User: The target is a DUF4252 domain-containing protein from unclassified Prevotellaceae.

Target sequence: MKRLVILLAFTACQLFAMAQKELHIGPLFEGKIVPHDQMVETRVRGRSLSKYGLTYFHSLRFEPSGKEEKTLKKLLKEDMAERASQEYKCYIDDEKDLYQVFMQLPAVNGKNRMLCYKQHYDRVLVIYMEGPGASFNTLEKMSNK

Starting antibody Fv: VH: EVQLVESGGGLIQPGGSLRLSCAASGLTLSEYTMSWVRQAPGKGLEWVSVINKKGKTLYADSVKGRFTISRDNSKNTLYLQMNSLRAEDTAVYYCAREQLLDSSWGQGTLVTVSS VL: DIQMTQSPSSLSASVGDRVTITCQASQDISFFLNWYQQKPGKAPKLLIYDASKLATGVPSRFSGSGSGTDFTFTISSLQPEDIATYYCQQRDTRPYTFGQGTRLEIK

Predicted structure:
């Protein structure tokens, strides 16, 4: 199975530095695509994250309906289309029923910002994180938990 | 309200075939991953088979090649076709919607394989 | 497949007692473990997900803990309606296998 790997280079000028609510997939974090009571949500802020180089971590884990999944993937594709090819990585492994997208968002105040969407079977994990140490490597480690 | 109702259980001789049905109301089956779980009399729960939203299937080794999970979206019904039945297949068969926070299970239907 | 081993296979306890059931996985499953209650003649009911989180509507006397390979399910003060068989299930890797069950009886 071959994965599509796209190298990082960031060239955003006026593109949109995101709090989650300015991403197309942002409404997911507000419970507007999958209801909050169907998701396991973890928010962490502060010094417990410093060993990872992070200042904020927000994850959502859920098993979406077919309609919810279709909506999420459509919005995710729109978010990717707004990024240069080196600002995201997409991994697909049909044999393992695995679909992963990692995205780098424009930095804000020296904080890198990263988003992950990982689906394995029905389980979807979405991670948003910020911090000077936020990177594809950090995001990949967090997404494998 | 979600309801799952199994039917099609009964007494069958070894080597026989039987098709179980699971009629769903309050949900659209094609929107969810659905599974069959069985429980032999006096024994524990055993996962049997699963069909995901895209129709991809997986089977327990003990039933692989003999059982086929399927669904008919127009009838909103899940099926388990059981061929070459053996005494160890004797169990109550439950259908279930697989979700992290959901405990939607049917009432079960008894399959007895005996000469 | 991941093997799930429960202990004890059965136990008897009095109303008000603290009851503890353990579940061991044959490999690391992180926290992806559910606990179910099955009353006679009924389908299983989800009590605990993610090793420690209560499902909606489940009384607070039920709790779970653990991660990795060793997990514990606790009823803090046993009630008469808690007569059931209890199962763990791992949801880390398909197939999502169950423990063999623990039958709980009231003295």
């Amino acid at each position: 199975m071959k994965r599509l790997v796209i190298l990082l280079a960031f060239t955003a000028c006026q593109l949109f530095a995101m709090a989650q609510k300015e991403l197309h997939i942002g409404p997911l974090f507000e419970g507007k695509i999958v209801p909050h009571d169907q998701m396991v949500e973890t928010r962490v802020r502060g010094r417990s994250l410093s060993k990872y180089g992070l200042t904020y971590f927000h994850s959502l884990r859920f098993e979406p309906s077919g309609k919810e999944e279709k909506t999420l993937k459509k919005l995710l594709k729109e978010d990717m289309a707004e990024r240069a090819s080196q600002e995201y990585k997409c991994y697909i492994d049909d044999e393992k029923d695995l679909y992963q997208v990692f995205m780098q968002l424009p930095a804000v105040n020296g904080k890198n910002r990263m988003l992950c969407y990982k689906q394995h079977y029905d389980r979807v994990l979405v991670i948003y994180m910020e911090g000077p140490g936020a990177s594809f490597n950090t995001l990949e480690k967090m997404s494998n938990k | 309200e979600v309801q799952l109702v199994e039917s099609g259980g009964g007494l069958i001789q070894p080597g026989g075939s039987l098709r179980l049905s699971c009629a769903a109301s309050g949900l659209t089956l094609s929107e969810y991953t659905m599974s069959w779980v069985r429980q032999a009399p006096g024994k524990g729960l055993e996962w049997v088979s699963v069909i995901n939203k895209k129709g991809k299937t997986l089977y327990a080794d003990s039933v692989k090649g003999r059982f086929t999970i399927s669904r008919d979206n127009s009838k909103n019904t899940l099926y388990l076709q059981m061929n070459s039945l053996r005494a160890e297949d004797t169990a109550v068969y439950y259908c279930a919607r697989e979700q992290l926070l959901d405990s939607s299970w049917g009432q079960g239907t008894l399959v007895t394989v005996s000469s | 497949d991941i093997q799930m081993t429960q202990s004890p296979s059965s136990l008897s306890a009095s109303v008000g007692d603290r009851v503890t059931i353990t579940c061991q996985a044959s490999q690391d499953i992180s926290f992806f473990l559910n606990w179910y209650q099955q009353k006679p003649g009924k389908a299983p009911k989800l009590l605990i997900y993610d090793a420690s989180k209560l499902a909606t509507g489940v009384p607070s006397r039920f709790s779970g803990s653990g991660s990795g390979t060793d997990f514990t399910f606790t009823i803090s003060s046993l009630q008469p309606e808690d007569i059931a068989t209890y199962y763990c299930q791992q949801r880390d890797t398909r197939p999502y296998t169950f423990g063999q069950g623990t039958r709980l009886e009231i003295k």

Every structure and binding outcome here is computed rather than measured.

Numbering runs sequentially along each chain, with H: and L: marking the antibody's heavy and light chains and target residues unprefixed. How should the mutant with H:Glu31Asp, H:Glu98Gly and L:Phe31Tyr rank against the starting design, our template?

Advisor: Far below it in predicted binding. In the template, H:Glu31 in CDR-H1 lies against Gly66 and Lys67 and hydrogen-bonds to their backbone, H:Glu98 in CDR-H3 sits near the similarly charged Asp122, and L:Phe31 in CDR-L1 grazes Arg61. The mutant cannot be placed reliably on the target, so no particular edit can be blamed.

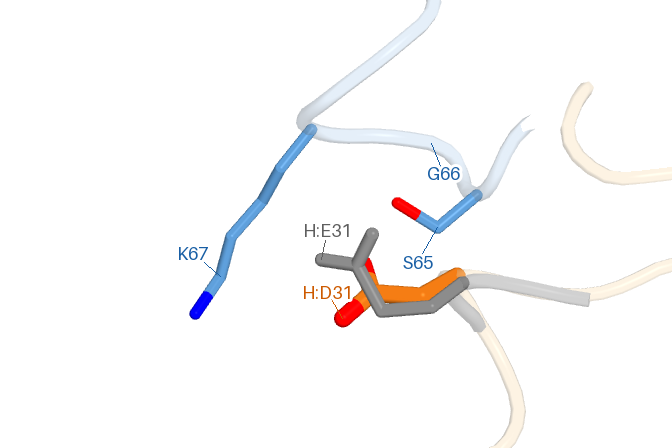
H:Glu31Asp, overlaid on the template's pose near Gly66 and Lys67, with the old side chain gray, the new one orange and target residues blue. Dashes in these pictures mark polar contacts in a single prediction; a bond that most other predictions lack is treated as absent in the text.

User: True or false: with L:Phe32Trp, the antibody no longer binds as well as the template.

Advisor: False; predicted binding is far better. The CDR-L1 ring keeps its contact with Arg61 and Arg123 but leaves Lys145. Tryptophan's broader face may suit those arginines, whose flat, charged ends stack well on aromatic rings. L:Phe31 also settles against Arg61, and L:Arg94 and L:Tyr96 gain contacts with Tyr121, although H:Lys56 loses its hydrogen bond to the Asp94 backbone. This becomes the template.

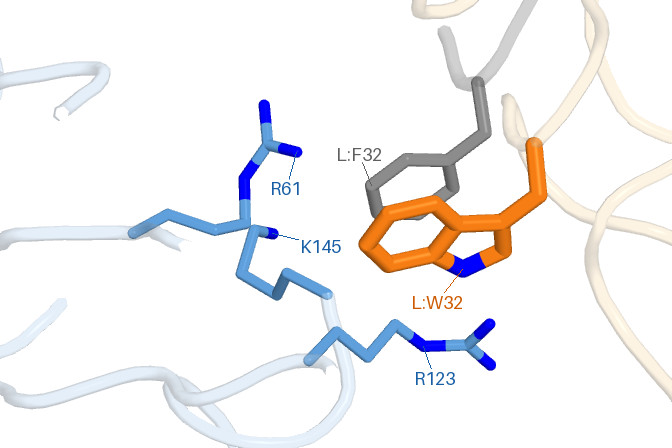
L:Phe32Trp beside Arg61, Arg123 and Lys145.

User: How is binding affected by H:Glu31Gln?

Advisor: Hardly at all, in the prediction. Glutamine preserves the packing and hydrogen bonds with Gly66 and Lys67. It has glutamate's length without its charge, so the charge seems dispensable here. The template stays.

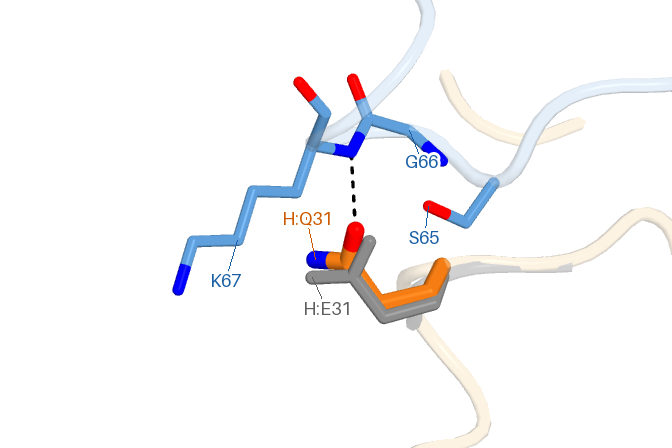
H:Glu31Gln beside Gly66 and Lys67.

User: Do H:Glu31Asp, H:Gln99Arg and L:Phe31His together make a weaker binder?

Advisor: Yes, a far weaker one is predicted. The shorter H:Asp31 keeps the main-chain bond to Gly66 and rests against Ser65, but loses the side-chain hydrogen bonds and the contact with Lys67. In CDR-H3, H:Arg99 bonds to Gln38 instead of the Glu63 backbone. L:His31 only brushes Arg61, and L:Tyr96 leaves Tyr121. Aspartate may lack the necessary reach, but the edits cannot be separated. None is kept.

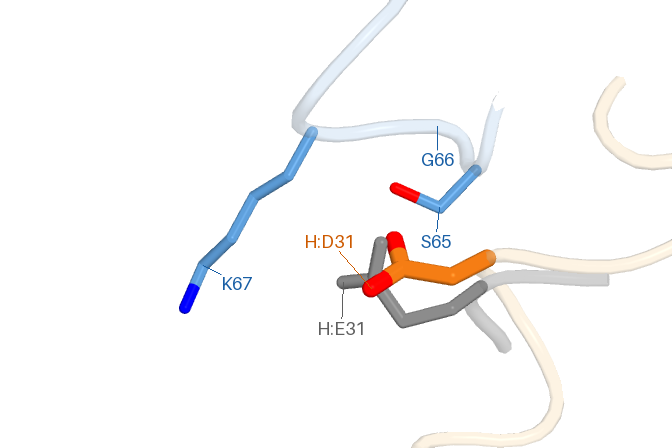
H:Glu31Asp beside Ser65, Gly66 and Lys67.

User: Hypothetically, would H:Leu101Lys make binding worse or better?

Advisor: Better, as modelled. This CDR-H3 leucine lies against Gln38 and Met39. Lysine keeps that packing and adds hydrogen bonds to the backbone of Asp37 and Met39. Its amine can serve carbonyl oxygens as leucine cannot, which probably outweighs the loss of H:Gln99's bond to Glu63. The edit joins the template.

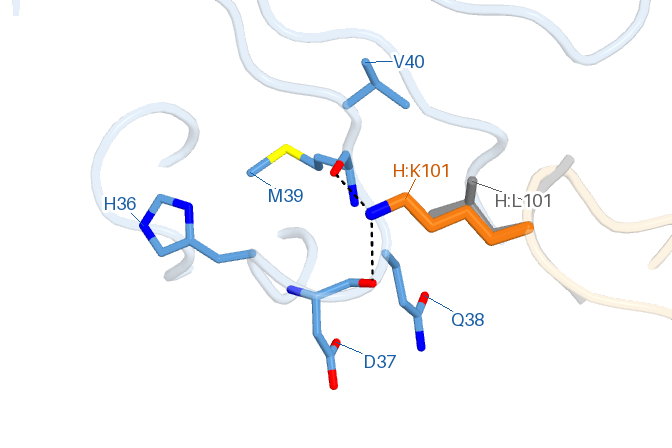
H:Leu101Lys beside Asp37, Gln38 and Met39.

User: Is the H:Lys53Tyr mutant better, worse or the same as the template?

Advisor: Far worse, by prediction. In CDR-H2, H:Lys53 forms salt bridges with Glu69 and Asp122 and a hydrogen bond to the Pro64 backbone. Tyrosine gives these up for packing against Gly66 and Glu69 and a bond to Gln119. L:Tyr96 gains a bond to Arg123, while H:Leu100 loses its bond to Glu63. A neutral ring seems a poor substitute for a positive charge in this acidic spot, and the lysine stays.

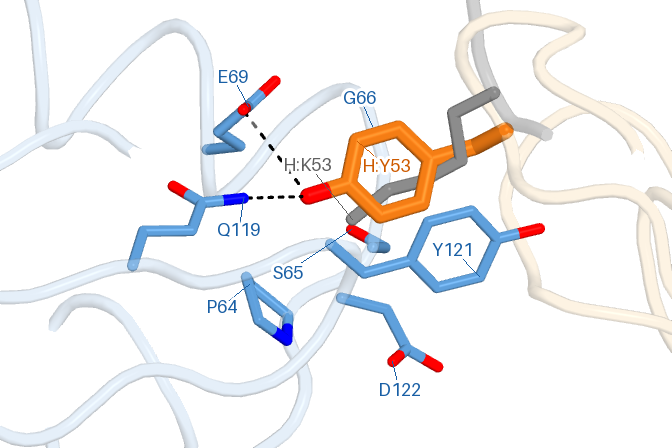
H:Lys53Tyr among Pro64, Glu69, Gln119 and Asp122.

User: Where should the mutant with H:Glu98Gln, L:Ser30Arg and L:Trp32Phe rank?

Advisor: Above the template in predicted binding. H:Gln98 just reaches Glu63 and removes a negative charge near Asp122, which may relieve repulsion. In CDR-L1, L:Ser30 has no consistent partner, whereas L:Arg30 approaches the positive Lys118 and Arg123, hardly an obvious benefit. The restored L:Phe32 still lies against Arg61 and Arg123, so tryptophan is not required in this combination. No edit can take individual credit, and all three enter the template.

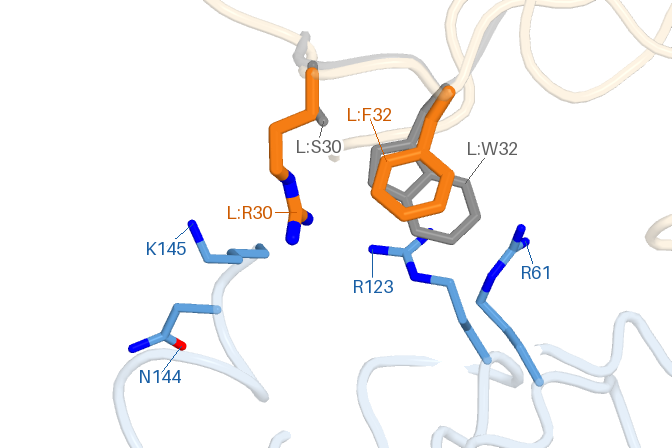
L:Trp32Phe and L:Ser30Arg near Arg61, Arg123 and Lys145.

User: True or false: with L:Arg91Lys, binding falls short of the template's.

Advisor: False; it is predicted to be about as good. Lysine retains this CDR-L3 position's salt bridge with Glu63 and its main-chain hydrogen bond to Arg123, and H:Lys56 gains a salt bridge with Asp97. Either positive side chain appears to serve. The template keeps arginine.

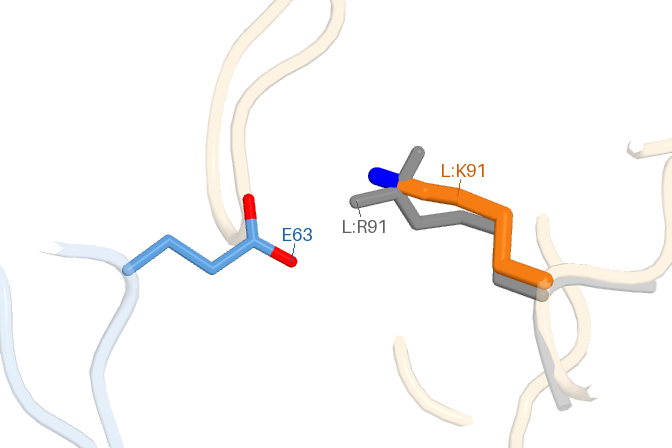
L:Arg91Lys beside Glu63.

User: How does L:Tyr96Asn affect binding?

Advisor: It makes little predicted difference. The CDR-L3 tyrosine rests against Tyr121, while the smaller asparagine has no lasting contact. The ring may contribute little, or the bridge from H:Lys56 to Asp97, which appears again, may compensate. The template is unchanged.

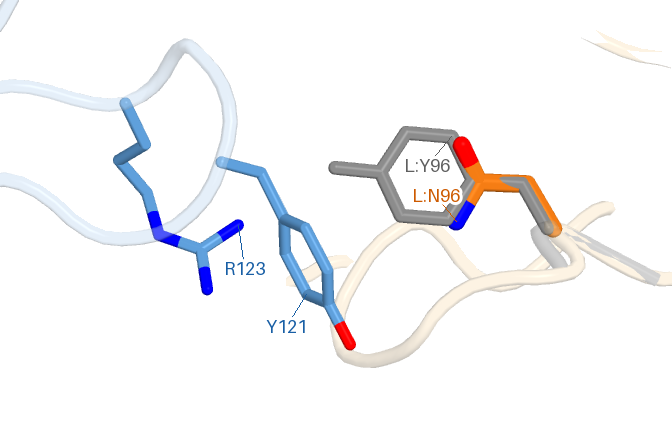
L:Tyr96Asn near Tyr121 and Arg123.

User: Does L:Asp50Ala make this a weaker binder?

Advisor: Yes, much weaker in the prediction. L:Asp50 in CDR-L2 forms a salt bridge with Arg61, which alanine cannot do, and the mutant has no dependable modelled pose. Since this is the only edit, that charge pair probably anchors the light chain. Aspartate stays.

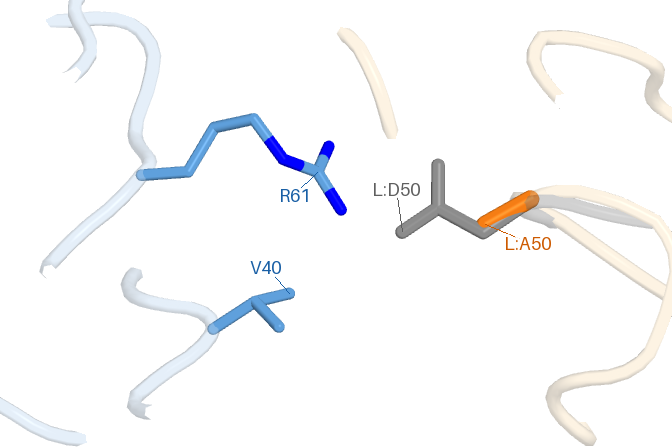
L:Asp50Ala, overlaid on the template's pose near Val40 and Arg61.

User: Would L:Phe31His, L:Arg91Asn and L:Tyr96Asn together make binding worse or better?

Advisor: Worse, as computed. L:Asn91 keeps the main-chain bond to Arg123 but loses the salt bridge with Glu63. L:His31 only skims Arg61 and Lys145, and L:Asn96 leaves Tyr121. L:Phe32 also slips off Arg61 and H:Lys101 stops packing against Met39, though H:Lys56 pairs with Asp97. Because L:Tyr96Asn is tolerated alone, the missing Glu63 bridge is a plausible cause, but it is not isolated. The template stands.

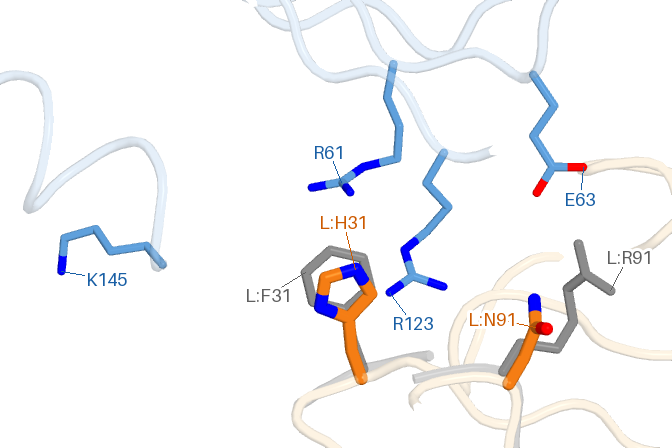
L:Arg91Asn and L:Phe31His near Arg61, Glu63 and Arg123.

User: Is the H:Gln98Lys mutant better, worse or the same?

Advisor: Its predicted binding is worse. Both side chains merely graze Glu63, so the local contacts do not explain it. Elsewhere, L:Arg91 loses its bridge to Glu63 and L:Phe32 leaves Arg61, while L:Lys53 meets Val40. The added charge may disturb neighboring contacts indirectly. Glutamine stays.

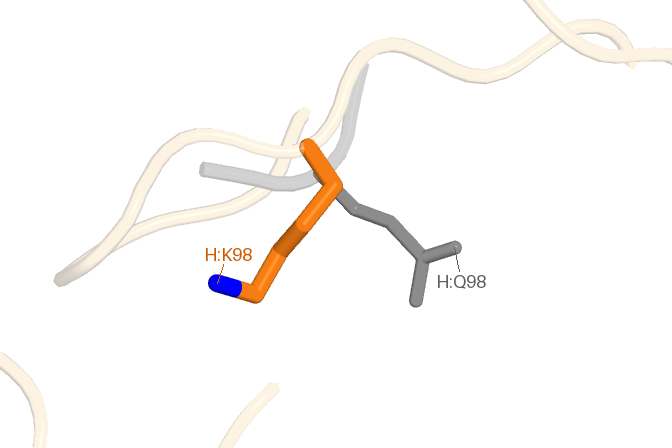
H:Gln98Lys, with no target residue close enough to be drawn.

User: How should L:Phe31Asn rank against the template?

Advisor: About level, in the prediction. Asparagine gives up the ring's contact with Arg61 and finds no stable replacement, while H:Lys56 pairs with Asp97 and H:Leu100 meets Val40. An aromatic side chain seems optional here. The template keeps phenylalanine.

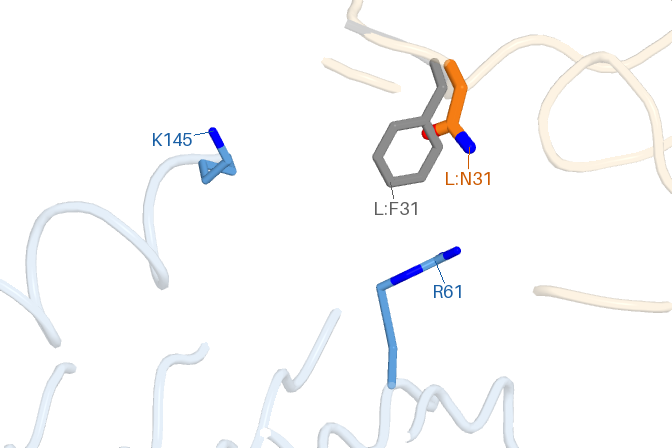
L:Phe31Asn near Arg61 and Lys145.

User: True or false: with H:Leu100Ile, L:Phe31Arg and L:Asp50Pro, the antibody binds less well than the template.

Advisor: True, it is predicted to bind far less well, and its pose moves. In CDR-H3, H:Leu100 lies against Glu63 and bonds to it through its own backbone; isoleucine meets Val40 instead. L:Pro50 also meets Val40, forfeiting the Arg61 salt bridge, and L:Arg31 leaves Arg61 for the Glu41 backbone. H:Lys53 loses Asp122 and H:Lys101 loses its hydrogen bonds, despite new contacts from H:Thr33 and H:Asn52. Removing L:Asp50 could be enough, judging by the alanine mutant, but the other edits may contribute. None is kept.

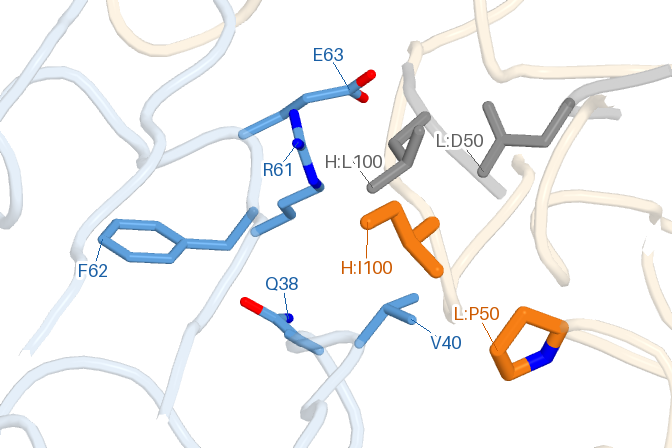
H:Leu100Ile and L:Asp50Pro near Val40, Arg61 and Glu63.

User: How is binding affected by H:Leu100Pro, L:Arg30Lys and L:Arg91Lys?

Advisor: It drops sharply in the prediction. H:Pro100 lies against Phe62 and Glu63, but proline has no backbone NH, and the hydrogen bond to Glu63 disappears. L:Lys30 drifts from Lys118 and Arg123 to brush Asn144 and Lys145, while L:Lys91 keeps its contacts. H:Gln99 regains Glu63 and H:Lys101 shifts its packing from Met39 to Val40, but H:Lys56 loses Asp94 and L:Phe31 loses Arg61. Since L:Arg91Lys is tolerated alone, proline is the likeliest cause, though L:Arg30Lys cannot be excluded. The template stays.

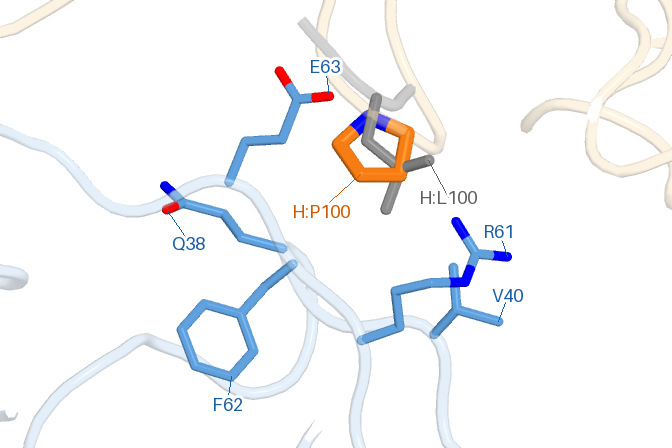
H:Leu100Pro near Val40, Phe62 and Glu63.

User: Which design is best overall?

Advisor: The current template, which differs from the start by H:Glu98Gln, H:Leu101Lys and L:Ser30Arg. It is predicted to bind far better than the starting design, with a confidently modelled interface.

Final sequence: VH: EVQLVESGGGLIQPGGSLRLSCAASGLTLSEYTMSWVRQAPGKGLEWVSVINKKGKTLYADSVKGRFTISRDNSKNTLYLQMNSLRAEDTAVYYCARQQLKDSSWGQGTLVTVSS VL: DIQMTQSPSSLSASVGDRVTITCQASQDIRFFLNWYQQKPGKAPKLLIYDASKLATGVPSRFSGSGSGTDFTFTISSLQPEDIATYYCQQRDTRPYTFGQGTRLEIK

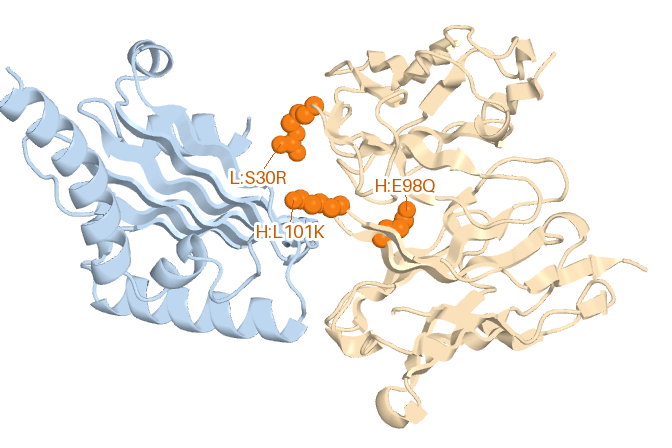
The final complex, with the target pale blue, the antibody pale orange and side chains that differ from the start as orange spheres.

User: What does this target want from a binder?

Advisor: The predictions favor well-placed opposite charges and hydrogen bonds to its backbone. The clearest needs are an acidic L:Asp50 for Arg61 and a positive H:Lys53 for Glu69 and Asp122. H:Lys101 is preferred over leucine beside the backbone of Asp37 and Met39, and either arginine or lysine at L:91 serves Glu63.

They also support an aromatic ring at L:32 against Arg61 and Arg123, glutamate or glutamine at H:31 for Gly66 and Lys67, and a neutral glutamine at H:98. L:Asp92 and L:Arg94 contact the stretch from Tyr121 to Arg123, but their importance is untested. The rings at L:31 and L:96 can each give way to asparagine.

Avoid stripping the charge from L:Asp50 or H:Lys53, or putting lysine at H:98. Shortening H:Glu31, neutralizing L:Arg91 and replacing H:Leu100 also look unfavorable, though that evidence comes only from combined edits.